# Minibinder replacements against a bacterial GCN5-related N-acetyltransferase

Target sequence: MKDVVLRRAEERDIPEIYEHLHRDYVKKYFTENEKREWENHKKWYKFLINSPYFLLYILEDSRGQFLGQLKFELDGETAILSIYLSKSIRGKGMGKAAILKGIKELTLYSENIEIVLAYILEENEASIKTFEKSGFIFEKEEDYHGIEHLLYVKKLKS

Starting binder, 90 residues: SSTEAVLDRLADYFSKRPSSGKDDAKELKDFIKALFSGEVYEGVKKGKYTKEAFKKKLKENEGKYSERVVFAMNFVIDLLFEEVEEELKQ

A model of the two together, with the target as the first chain:
């Protein structure tokens, strides 16, 4: 079994998520723009963490080290999955393990979810490969948040 | 402001949902416009309106909206009062 553990994100995780997603190198010299970005991130993640229509997980190793995050956006019988992995662990098979464990958690949370969607940028070959290895199948090209994506689909019931 | 950015993300979230959400997005945007109007905003600053009163009215009317929209509207109410509170500290 791959050394990847999922736990529900909590508000205390917001600073560490921000650090990894934004690659802030010198926080002690923050500009006004960086302060606004932090406040926006904090408010948005508070909404995500406290909403029953999002499932946000922290990905950790067995020692509690941050490996990434995994998110489901829920709407009826569909869930949209997104995943961020730390650069240090990419290409080591942890993406597939995290995705499959995340889908297991999703089905325990909501048994009425029938289909999982992943929107992947065409140039993101690593994600495409990871999702294909996780049993996702290309469906079509589709606009997502104003940008064309490849839509990959995994059906949870046959 | 950071509040404006969060409200934009929230509205965008509803407008980009693949299965539904067109009416949800419009309802949420109209709600945001109403709550952050100058008249309502100034009323909150002067203590004419309370957070509890807004939440009670939303609860009384929740049957008119989807559960997702009601949850988002509760969040918008929280943001309104946080924004006014921050302004009054200035």
């Amino acid at each position: 079994m791959k050394d990847v553990v999922l736990r529900r994100a909590e508000e205390r995780d917001i600073p560490e998520i921000y650090e990894h997603l934004h690659r802030d190198y010198v926080k002690k010299y923050f500009t006004e723009n960086e302060k606004r970005e932090w406040e926006n991130h904090k408010k948005w993640y508070k909404f995500l963490i406290n909403s029953p229509y999002f499932l946000l997980y922290i990905l950790e190793d067995s020692r509690g080290q941050f490996l990434g995050q995994l998110k489901f956006e829920l709407d009826g019988e569909t869930a949209i999955l997104s995943i961020y992995l730390s650069k240090s662990i990419r290409g080591k098979g942890m993406g597939k393990a995290a995705i499959l464990k995340g889908i297991k958690e999703l089905t325990l949370y909501s048994e009425n979810i029938e289909i999982v969607l992943a929107y992947i940028l065409e140039e993101n070959e690593a994600s495409i490969k990871t999702f294909e290895k996780s049993g996702f199948i290309f469906e079509k090209e589709e606009d997502y948040h104003g940008i064309e994506h490849l839509l990959y689909v995994k059906k949870l019931k046959s | 402001s950071s509040t404006e950015a969060v409200l934009d993300r929230l509205a965008d979230y509803f407008s980009k949902r693949p299965s539904s959400g067109k009416d949800d997005a419009k309802e949420l945007k109209d709600f945001i416009k109403a709550l952050f109007s100058g008249e309502v905003y100034e009323g909150v600053k002067k203590g004419k309106y309370t957070k509890e009163a807004f939440k009670k009215k939303l609860k009384e009317n929740e049957g008119k909206y989807s559960e997702r929209v009601v949850f988002a509207m509760n969040f918008v109410i929280d943001l309104l009062f946080e924004e006014v509170e921050e302004e009054l500290k200035q």

The target site comprised a helical stretch from R36 to N50, including the aromatic W44 and F47, the adjoining S51–F54 segment, and an acidic patch around E73 and D75. The binder faced it with helix 1, the following loop and helix 5.

All structures and effects on binding were computed, not measured. Each design was compared with the template, the best binder up to that point, on which it was built. Replacements always refer to the binder.

## V6P/L10R

V6P/L10R made the modelled interaction much weaker, and the template was kept. Binder V6 had rested against target N40 and K43, and binder L10 against target F47. The variant could not be placed reliably. Proline may have distorted helix 1, or arginine may have brought charge into a hydrophobic contact.

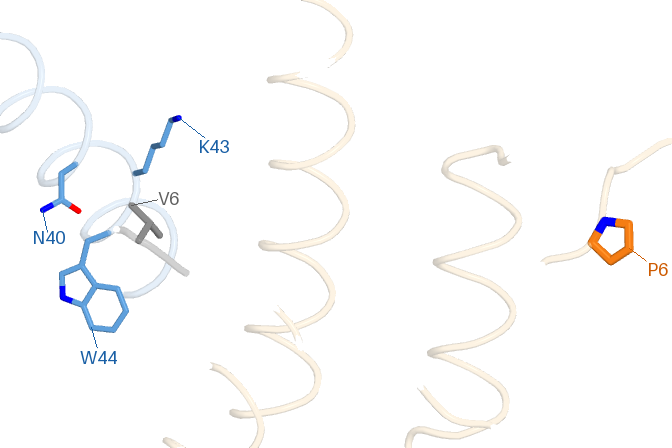
V6P laid onto the template's pose near target N40, K43 and W44, with the old side chain gray, the new one orange and target residues blue. Each close-up shows one of several predicted models, with close polar atoms joined by dashes; the discussion ignores those that don't recur across predictions.

## F14L/R68M

With F14L/R68M, the modelled interaction became much stronger, and this design became the template. Binder M68 kept the arginine's packing against target Y53 but gave up its salt bridge to target D75, which gained a backbone hydrogen bond from binder S19. Methionine plausibly suited the aromatic neighbor. Binder position 14 had no consistent target contact before or after, though an indirect contribution remained possible.

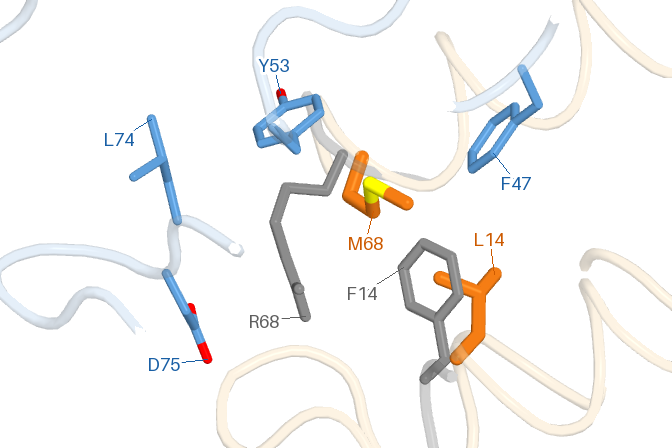
R68M and F14L with target F47, Y53, L74 and D75.

## F71T/L79Y

F71T/L79Y greatly weakened the modelled interaction and was dropped. Binder F71 had spanned target F47 and N50 through Y53, while binder L79 lay against target K43. No dependable binding mode emerged. Threonine was probably too small to cover the ring's broad footprint, although the bulkier tyrosine may also have interfered.

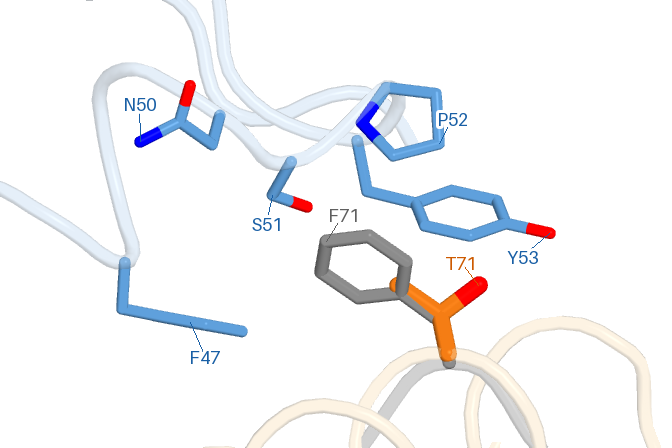
F71T with target F47, N50, S51, P52 and Y53.

## V6M/R9L

V6M/R9L left the modelled interaction about the same, so the template stayed. Binder M6 packed against target N40 and K43 as valine had, but binder L9 lost the arginine's contact with target W44. Binder S2 let go of target E39 and K43. New packing of binder T3, Y13 and L14 against target K43, H145 and F47, respectively, may have compensated.

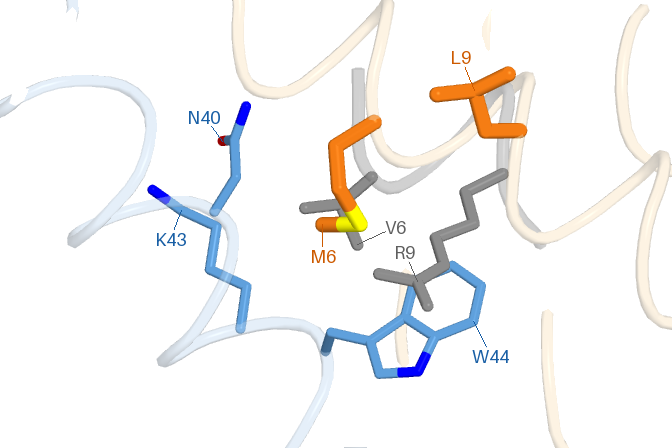
V6M and R9L with target N40, K43 and W44.

## F75L/L79A

The modelled interaction was far weaker with F75L/L79A, which was not retained. Binder F75 had packed against target F47, and binder L79 against target K43. The new complex was too uncertain to assign contacts, but shrinking both side chains likely removed hydrophobic surface that seated helix 5.

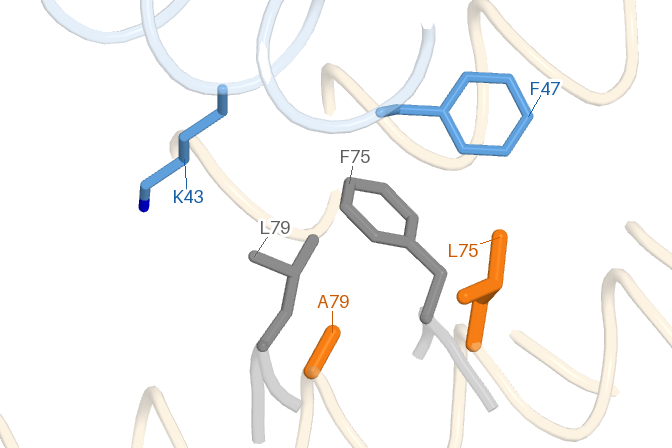
F75L and L79A with target K43 and F47.

## K16S/P18K

K16S/P18K strengthened the modelled interaction and was carried forward. Binder S16 gave up only the lysine's marginal contact with target H145. Binder P18 had just grazed target D75, whereas K18 hydrogen-bonded to it through the backbone. Proline lacks a backbone NH, so providing that donor may have mattered more than adding a charge.

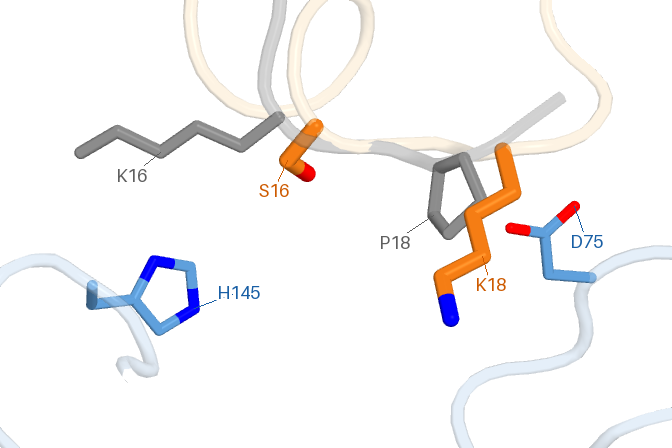
P18K and K16S with target D75 and H145.

## F75Y/L79A

F75Y/L79A gave a weaker modelled interaction and was set aside. Binder Y75 kept the packing on target F47 and added a hydrogen bond to the backbone of target K43, but binder A79 no longer reached K43. Helix 1 also rearranged its contacts: binder S2 traded target E39 and K43 for N40, and binder V6 replaced L10 against target W44. The milder loss than with F75L/L79A suggested a preference for an aromatic ring at binder position 75, although the templates differed.

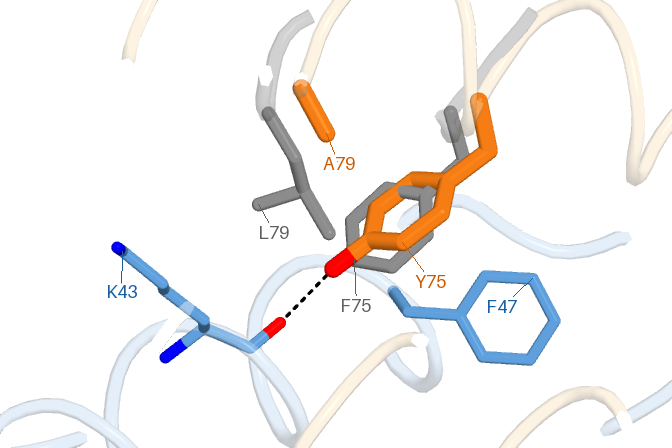
F75Y and L79A with target K43 and F47.

## S2Q/Y13E

After S2Q/Y13E, the modelled interaction was much weaker, and the template stood. Binder Q2 still touched target R36 and E39 but lacked the serine's hydrogen bond to target K43. Binder Y13 had packed against target W44, F54 and E73; glutamate kept only the W44 contact and placed a negative charge near E73. Repulsion and lost packing probably both contributed.

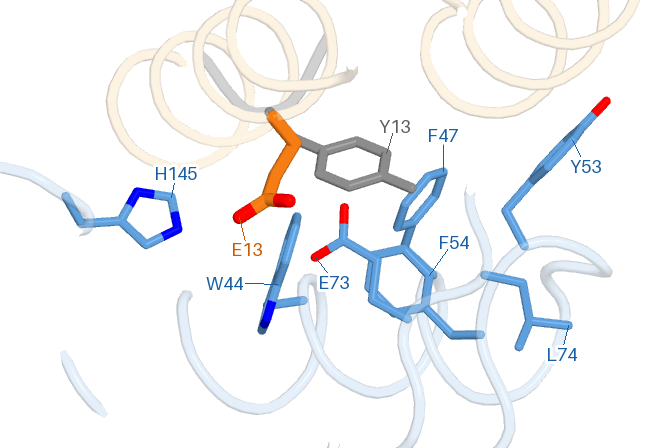
Y13E with target W44, F47, Y53, F54, E73, L74 and H145.

## R9I/E67M

R9I/E67M weakened the modelled interaction and was discarded. Binder I9 packed against target W44 as arginine had, and binder M67, like the glutamate, only brushed target Y53. The contacts did not explain the loss.

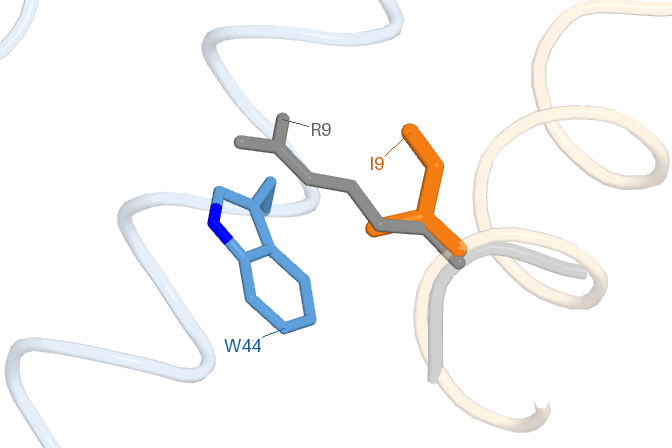
R9I with target W44.

## V6T/K18P

The modelled interaction got weaker with V6T/K18P, so neither replacement was kept. Binder T6 stayed against target K43 and exchanged packing on target N40 for a hydrogen bond. Returning proline to binder position 18 removed the backbone hydrogen bond to target D75. This fitted the earlier gain with K16S/P18K, although neither design tested position 18 alone.

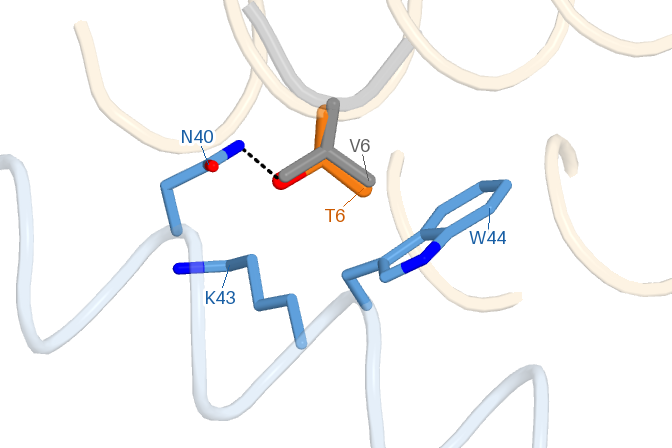
V6T with target N40, K43 and W44.

## V6L/R9M

V6L/R9M produced a far weaker modelled interaction and went no further. Binder L6 kept target K43 but touched W44 instead of N40, and binder M9 retained the contact with W44. Binder S2 lost its hold on target E39 and K43. Since S2 had done the same in V6M/R9L without a penalty, the size of this drop remained unexplained.

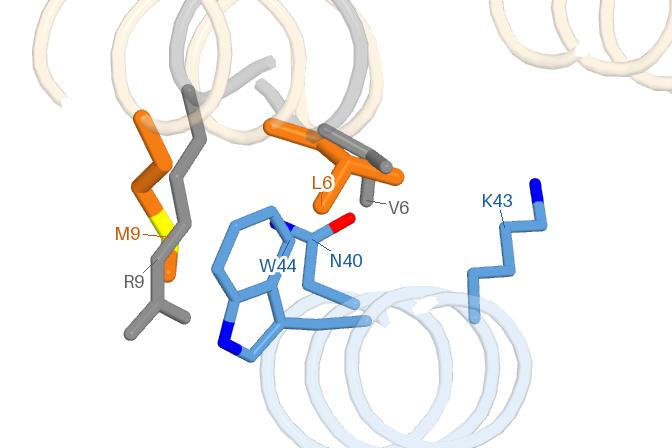
V6L and R9M with target N40, K43 and W44.

## Y13F/A72V

Y13F/A72V made the modelled interaction stronger and became the template. Binder F13 kept target F54 and E73, left W44, and picked up F47 and Y53. Binder V72 reached target F47, where alanine had made no consistent contact. Binder R17 gained packing on target Y53 and a salt bridge to E73, and binder F75 met target K46, while binder F71 lost target N50. Together, the replacements appeared to fill out the hydrophobic cluster around target F47.

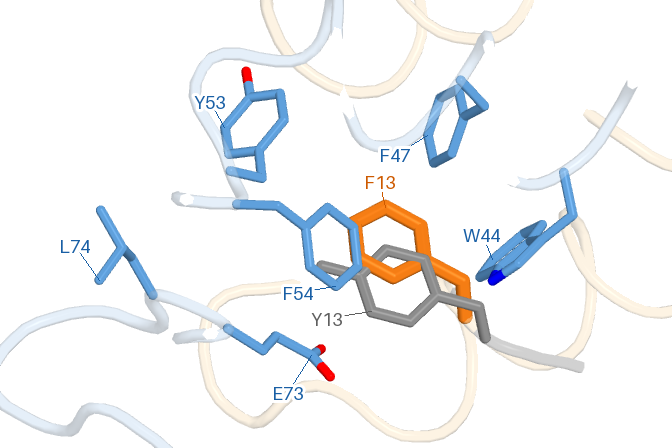
Y13F with target W44, F47, Y53, F54, E73 and L74.

## S2N/V40I

With S2N/V40I, the modelled interaction was essentially unchanged, and the template was retained. Binder S2 had packed against target E39 and N40 and hydrogen-bonded to K43; asparagine only skimmed target R36, N40 and K43. Binder position 40, in helix 3, made no lasting target contact in either form. The serine's hydrogen bond therefore seemed dispensable.

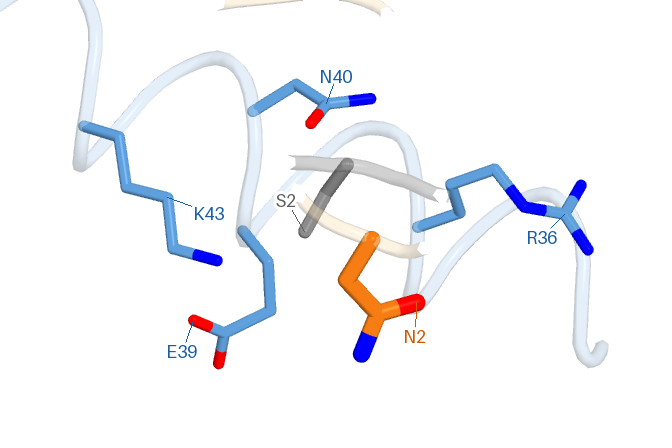
S2N with target R36, E39, N40 and K43.

## R9K/R17E

A weaker modelled interaction followed R9K/R17E, which was not adopted. Binder K9 preserved the packing on target W44. Binder R17 had formed salt bridges with target E73 and D75, packed against Y53 and hydrogen-bonded to the L74 backbone. Glutamate kept only some packing on D75 and faced both acids with a like charge, making it the likelier cause.

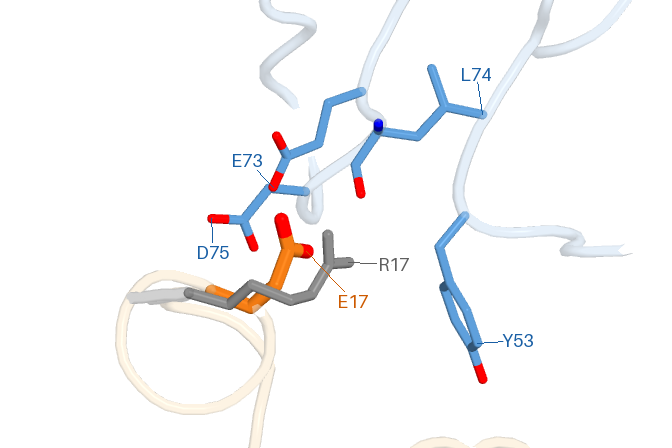
R17E with target Y53, E73, L74 and D75.

## K57V/E83D

K57V/E83D made no appreciable difference to the modelled interaction, and the template stayed. Binder position 57, in helix 4, had no regular target contact either way. Shortening binder E83 removed only a glancing contact with target K43, which apparently contributed little.

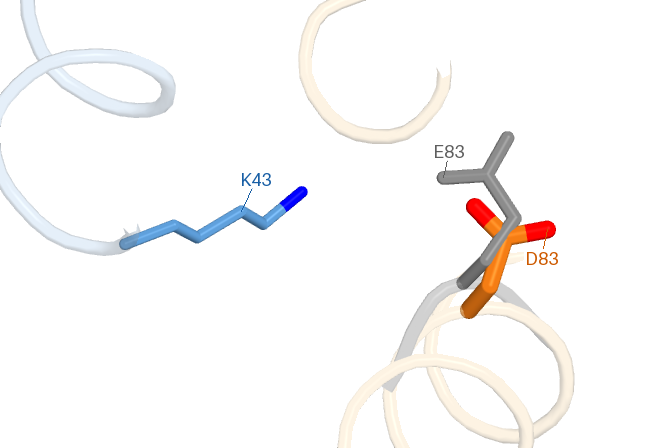
E83D with target K43.

## The best design

The best design combined F14L/R68M, K16S/P18K and Y13F/A72V. Its modelled interaction was much stronger than the starting binder's, and its interface was predicted with confidence.

Final sequence: SSTEAVLDRLADFLSSRKSSGKDDAKELKDFIKALFSGEVYEGVKKGKYTKEAFKKKLKENEGKYSEMVVFVMNFVIDLLFEEVEEELKQ

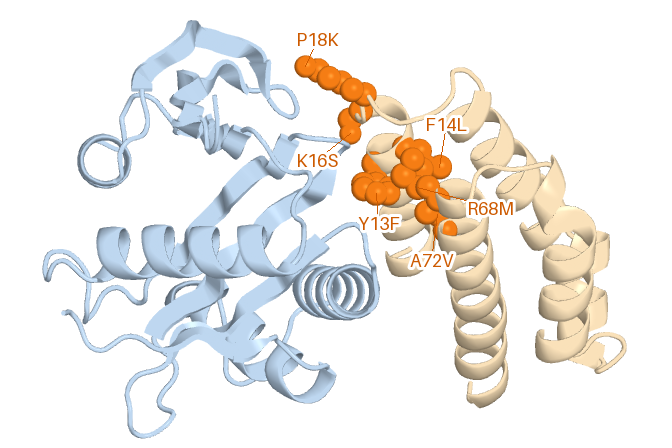
The final complex, with the target pale blue, the binder pale orange and side chains that differ from the start as orange spheres.

## What the predictions favored

The predictions favored hydrophobic coverage of target F47 and Y53. Binder F13, F71 and F75 supplied aromatic rings, supported by L10, M68 and V72, with L79 against target K43. At the acidic patch, they favored a positive side chain at binder position 17 and backbone hydrogen bonds from positions 18 and 19 to target D75.

Designs fared worse with acids at binder positions 13 or 17, proline at 18, smaller side chains at 71, 75 or 79, or V6P/L10R in helix 1. Binder positions 6 and 9 followed no simple rule, and no tested pair improved on valine and arginine. Binder positions 2, 40, 57 and 83 appeared more tolerant. Because every replacement was made in a pair, these preferences for individual positions remained inferences.